Designing a minibinder against an Alcaligenaceae copper chaperone

The target is a copper chaperone from Alcaligenaceae, or possibly one domain of it.

Target sequence: MKFHVPDMSCNHCVASITKAIREVSSDAHVVCDLHERIVEVLNLVEKSPQEIIAVLDEVGYEATLIEAQA

Starting binder sequence: SRELAREIIAWFMERARAELSKLRPEELTMENFERIFDGLAAQFLERYGGRLSPAEQDEMTLELFIHARKELSRRRKAAQ

Co-folded model of the target and the binder:
Amino acid sequence: MKFHVPDMSCNHCVASITKAIREVSSDAHVVCDLHERIVEVLNLVEKSPQEIIAVLDEVGYEATLIEAQA
Amino acid sequence: SRELAREIIAWFMERARAELSKLRPEELTMENFERIFDGLAAQFLERYGGRLSPAEQDEMTLELFIHARKELSRRRKAAQ
């Protein structure tokens, strides 16, 4: 699943977002694109997009679920 | 150590809150935050860097970023 995160502007942002997601899903693989400000989360187990949005909000980042359709 | 980490967080956040309080609500941007953070992070490393390994410096810098970023978020929400 993919999320747009407008405030993800630097490598510290990437590190904090990655840490927050892995704290709730330790096996998750997080790929961040600073140019597009997109966070892709792979290998999620038992987490909804809404739960990820809540996790990111807790560390101060608004996130919007992006549809996977091209 | 936990005691040193708590001292560093308290020292840093006192200064971060002071800098953020100087900004008007419309100035609570990621650009201004990152400038403030970079300046304070340099002060942190100058004051405490000799007491930390390079790995500990990186870990503490990220922890300080997380604390300061949460403070920015609280202030942006309060301004709404």

Nothing here is measured experimentally; all structures and binding effects are computational predictions.

The R69K form of the binder is predicted to grip the target far more tightly than the starting design, and it becomes the current lead. At this site on binder helix 3, both arginine and lysine form a salt bridge with target D7, hydrogen-bond to the backbone of target G60 and lie against target Y61. Lysine also rests closely against D7, so its slimmer tip may fit better between these target loops.

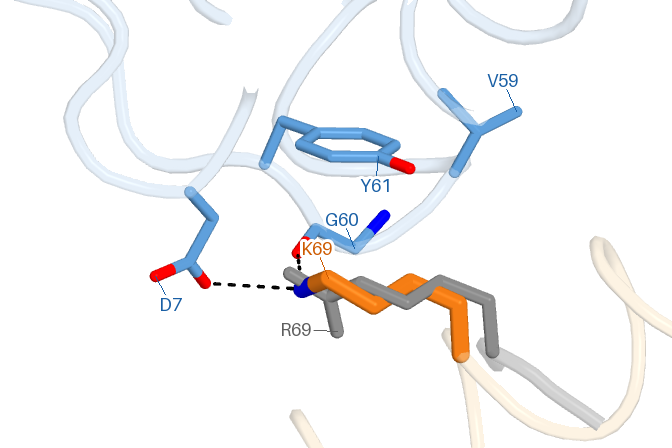
R69K beside target D7, G60 and Y61, with the old side chain gray, the new one orange and target residues blue. Dashes in these pictures mark polar contacts in a single prediction; the text follows the consensus of the predictions, so the two can differ.

After F65Y, the binder is expected to show a large loss in affinity relative to the current lead. F65, on helix 3, sits against target C10, H12 and C13. Tyrosine loses C10, and binder E34 loses its hydrogen bond to target S9. The added hydroxyl probably fits poorly by the cysteines, and new contacts from binder K70 and S73 do not compensate.

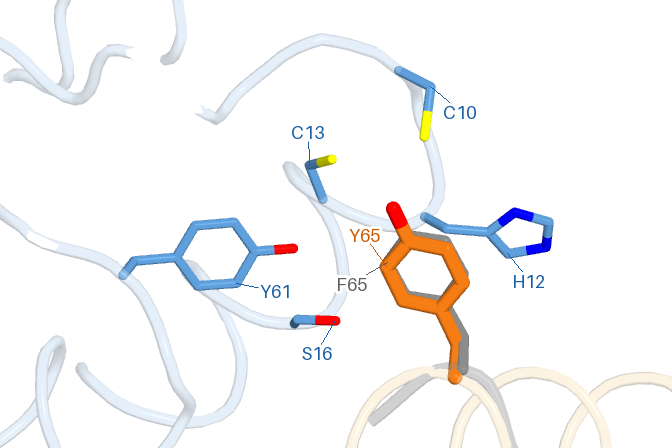
F65Y with target C10, H12 and C13.

The complex with the binder bearing L20F is predicted to be about as tight as with the current lead, which stays in place. Neither side chain at this helix 1 position keeps contact with the target.

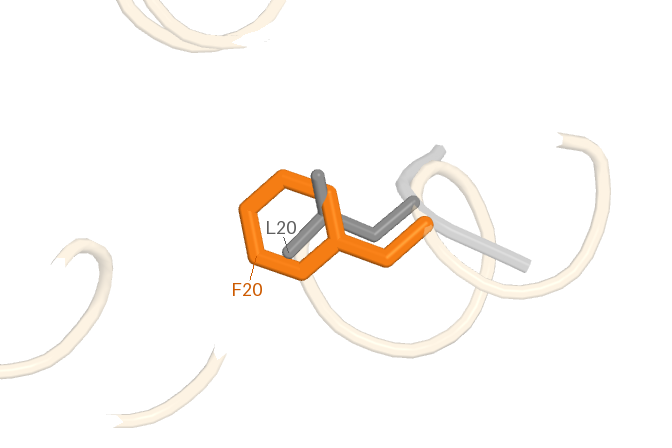
L20F, with no target residue near enough to draw.

The L20F/E46R/D58E/L64N variant is predicted to bind the target better, and all four changes pass into the current lead. They are spread over the three helices, and none makes a lasting target contact. However, binder E63, next to position 64, gains a salt bridge with target K19. That may explain the gain, though no single change can take the credit.

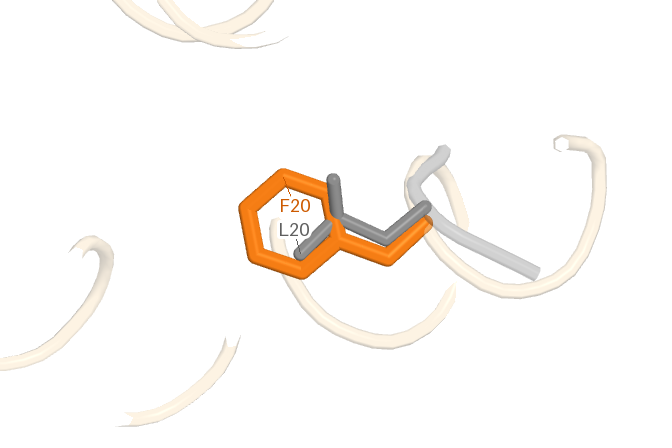
The L20F change of this design, with no target residue in range.

For the binder carrying E34H/K69H/S73A/K77R, the modelled association is disfavored relative to the current lead. Binder H34 keeps the hydrogen bond to target S9, and A73 still meets target G60. Binder H69, however, gives up the salt bridge to target D7, and R77 only grazes target D57, the former partner of K77. Losing these charge pairs is a plausible cause.

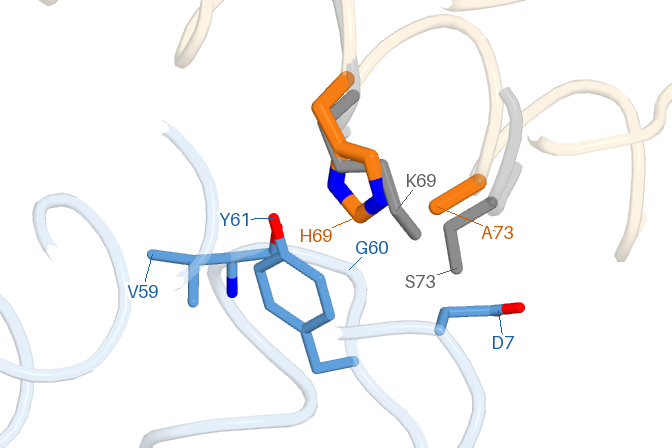
K69H and S73A with target D7, V59, G60 and Y61.

The K69Y form is predicted to grip the target far less tightly. The model no longer places the binder reliably, so there are no new contacts to read. A bulky, neutral ring presumably cannot replace lysine between target D7, G60 and Y61.

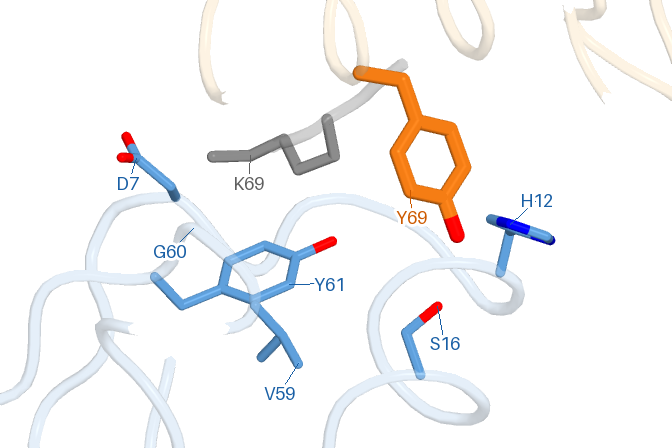
K69Y with target D7, G60 and Y61.

After K70M, the binder is expected to roughly match the current lead in affinity, and the change is not kept. Both side chains lean on target V59 from helix 3, which suggests that this contact uses lysine's hydrocarbon stem more than its charge.

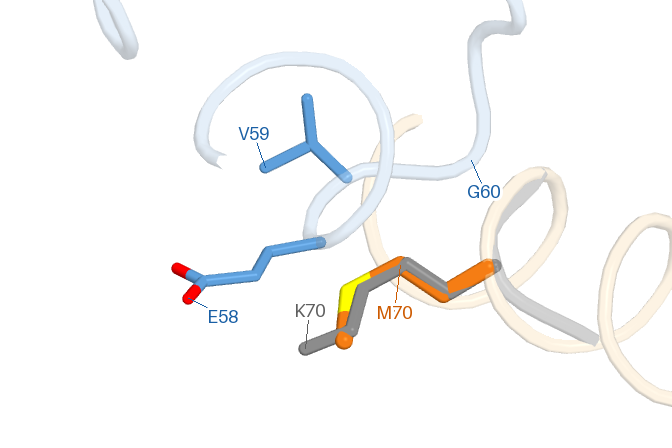
K70M with target E58, V59 and G60.

The complex with the binder bearing E34Q/E63K/F65L/I66T is predicted to be far looser than with the current lead. Binder Q34 loses the hydrogen bond to target S9, the charge reversal at 63 removes the salt bridge to target K19, and L65 reaches target H12 but neither cysteine. Gains such as a hydrogen bond from binder T66 to target S16 apparently cannot offset these losses.

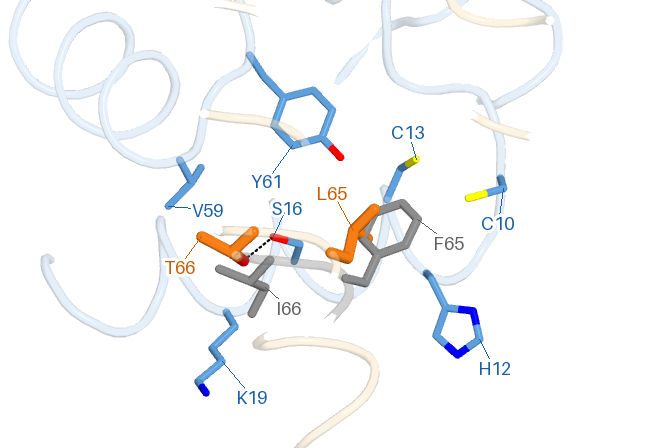
F65L and I66T with target C10, H12, C13, S16 and V59.

The R17S/A42P/N64L/K69M variant is computed to bind worse. Binder M69 stays against target G60 and Y61 but cannot make lysine's salt bridge or hydrogen bond, and binder E63 parts from target K19. The other changes lie outside the interface, although proline may distort helix 2.

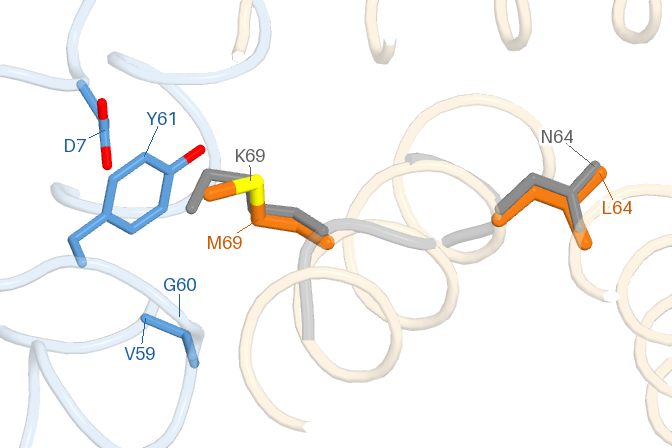
K69M and N64L, shown with target D7, G60 and Y61.

For the binder carrying F37H/E63D/K70R/R76P, the predicted association is strongly disfavored relative to the current lead. No dependable binding arrangement emerges. Proline removes the arginine that pairs with target D7 and may disrupt helix 3, while the shorter binder D63 may fall short of target K19.

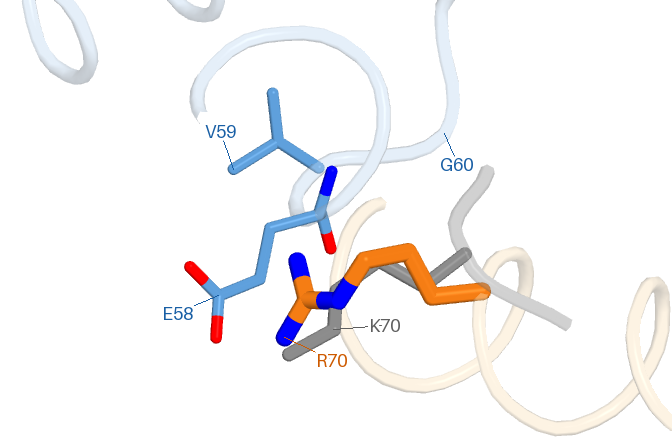
K70R, overlaid on the earlier design's pose, with target E58, V59 and G60.

The F37L form is predicted to grip the target about as tightly, and the current lead stands. F37, on helix 2, only brushes target H12, and leucine makes no lasting contact, so the ring seems to add little.

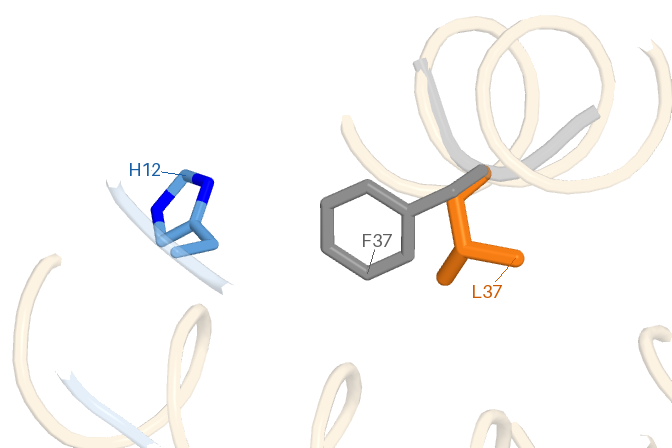
F37L with target H12.

After T61V/F65M/K69F/R76W, the binder is expected to show a large loss in affinity. Its position on the target becomes uncertain. The design removes both positive partners of target D7 and alters two helix 3 residues that rest on target H12, and these effects cannot be separated.

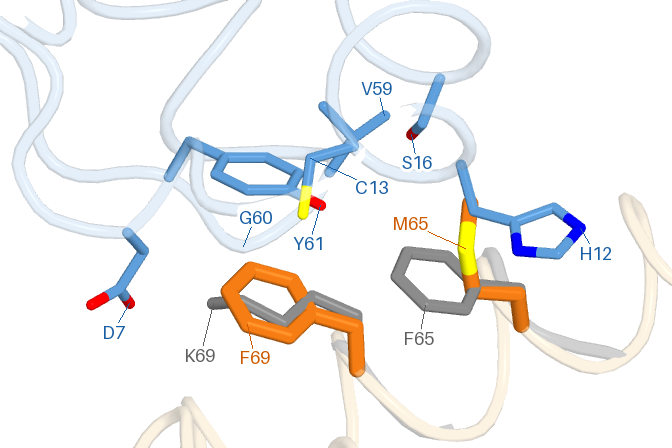
K69F and F65M, overlaid on the earlier design's pose, with target D7, H12, C13 and Y61.

The complex with the binder bearing M30E is predicted to be far looser than with the current lead. M30, on helix 2, lies against target D7, whereas the glutamate version cannot be placed with confidence. Repulsion between two neighboring acids is the likely reason.

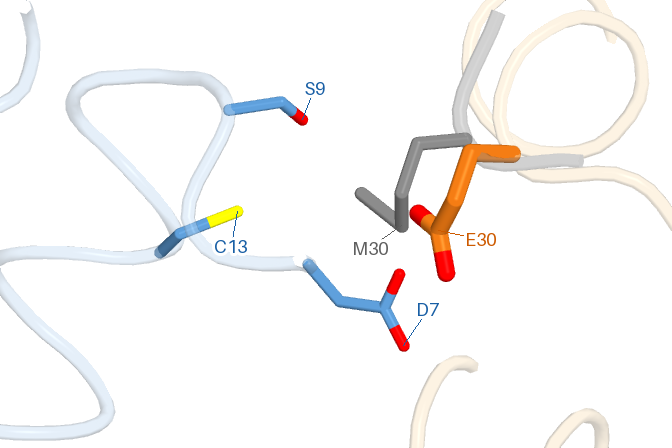
M30E with target D7, S9 and C13.

The K69R variant is predicted to bind far worse. Restoring arginine keeps the salt bridge to target D7 and the contacts with target G60 and Y61, but loses the close fit against D7. This mirrors the first design and suggests that shape matters here as well as charge.

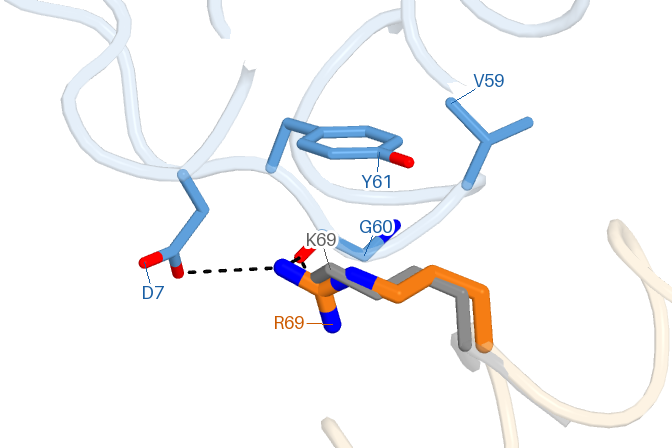
K69R with target D7, G60 and Y61.

For the binder carrying S21D/R46E/F65H/R76Q, the computed association is disfavored relative to the current lead. Binder H65 keeps target H12 and C13 but loses C10, and neutral Q76 has only a glancing contact with target D7 in place of a salt bridge. Either loss could contribute. Binder positions 21 and 46 remain off the interface.

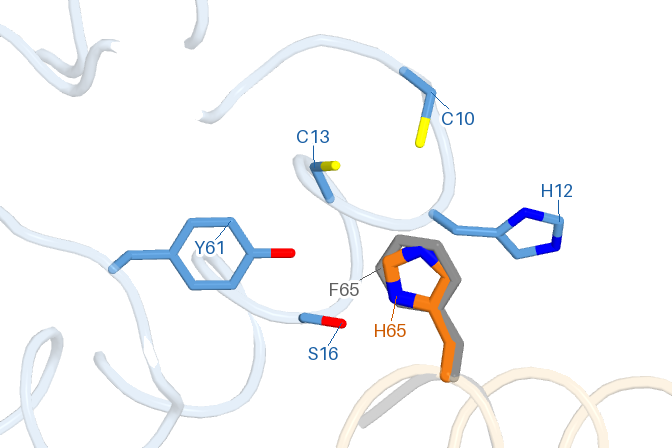
F65H with target C10, H12 and C13.

The E63I/I66L/K69Q/R76S form is predicted to grip the target far less tightly. The modelled complex is too uncertain to inspect. Neutral residues now replace the helix 3 partners of target K19 and D7, which probably strips away much of the electrostatic attraction.

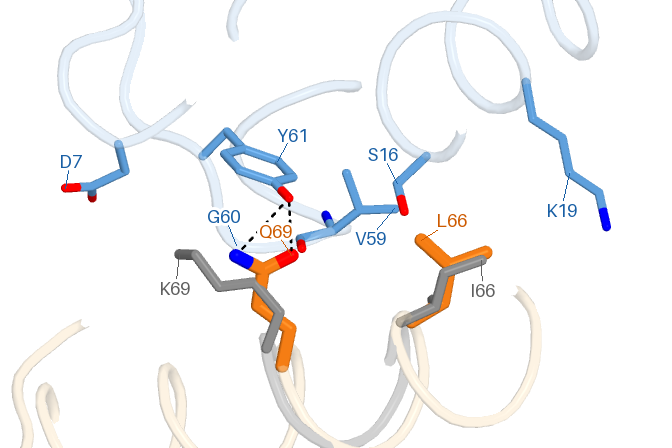
K69Q and I66L with target D7, S16, K19 and Y61.

After E34T/I66A/K69I/K77R, the binder is expected to show a large loss in affinity. It settles into no trustworthy orientation. Isoleucine cannot supply lysine's polar bonds to target D7 and G60, but the partners of target S9 and D57 change too, so the cause remains open.

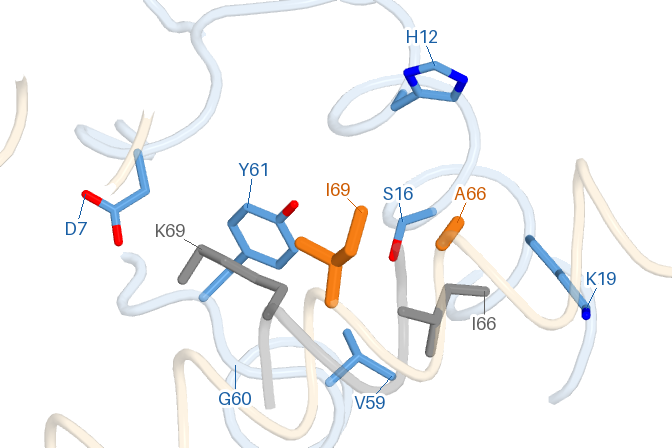
K69I and I66A, overlaid on the earlier design's pose, with target D7, S16, K19 and G60.

The complex with the binder bearing F65M is predicted to be far looser than with the current lead. Methionine touches target H12 and C13 but misses C10, and added contacts from binder I66, K69 and S73 to target V59 and G60 do not rescue it. Tyrosine, leucine and histidine also miss C10, suggesting that phenylalanine's flat, nonpolar ring best spans this patch.

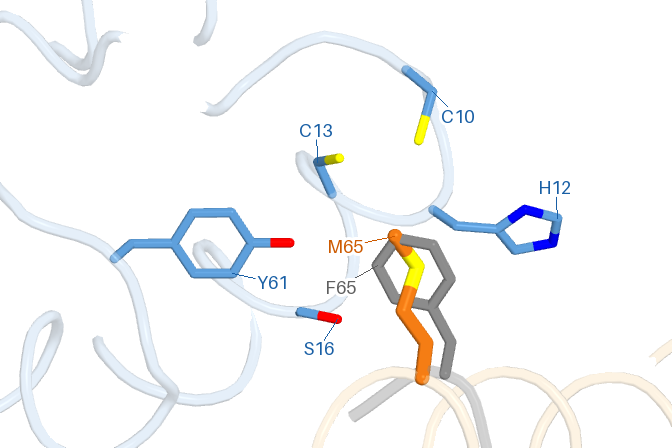
F65M with target C10, H12 and C13.

The M30E/T61V/K77R/A79R variant is predicted to bind far worse. The model offers no reliable placement. An acid again replaces the methionine beside target D7, and since M30E alone causes a large predicted loss, this design says little about the other changes.

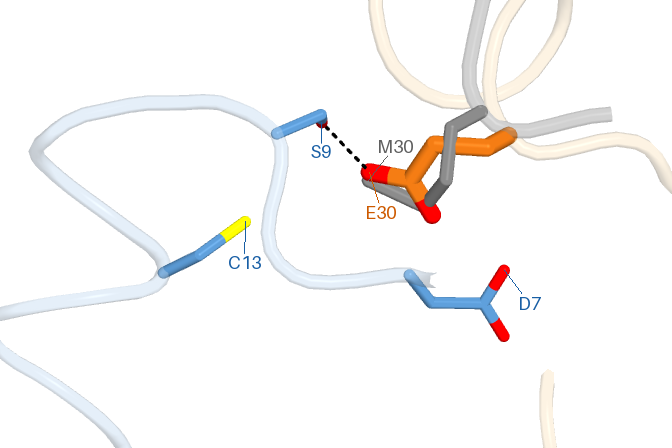
The M30E change of this design with target D7, S9 and C13.

The best design overall carries L20F/E46R/D58E/L64N/R69K. It is predicted to bind far better than the starting design, with a confidently modelled interface.

Final binder sequence: SRELAREIIAWFMERARAEFSKLRPEELTMENFERIFDGLAAQFLRRYGGRLSPAEQEEMTLENFIHAKKELSRRRKAAQ

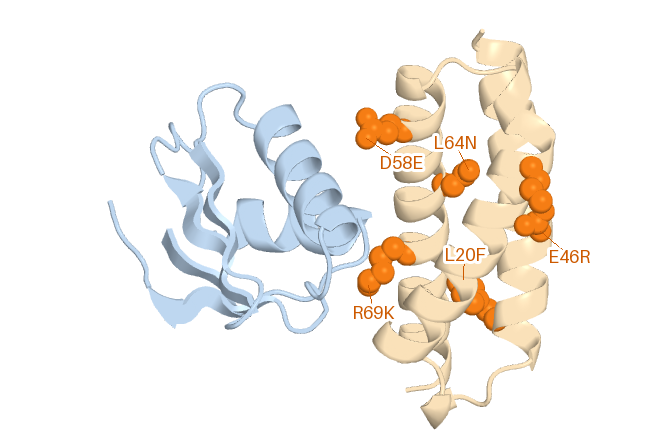
The final complex, with the target pale blue, the binder pale orange and side chains that differ from the start as orange spheres.

The predictions favor a binder that lays helix 3 across the target's cysteine patch and adjoining loops, anchored by F65 and K69. Position 65 prefers phenylalanine, covering target C10, H12 and C13. Position 69 prefers lysine, whose slim, positive side chain reaches target D7, G60 and Y61. Even the conservative F65Y and K69R are strongly disfavored.

Around these anchors, the favored design has uncharged M30 and positive R76 at target D7, negative E63 at target K19, positive K77 at target D57, and a hydrogen bond from E34 to target S9. Support for the last four is less direct, because they change only in combinations. Binder positions 20, 37 and 70 tolerate the hydrophobic replacements tried. The predictions argue against an acid at binder position 30, removing the positive charges around target D7, and any side chain at 65 that lets go of target C10.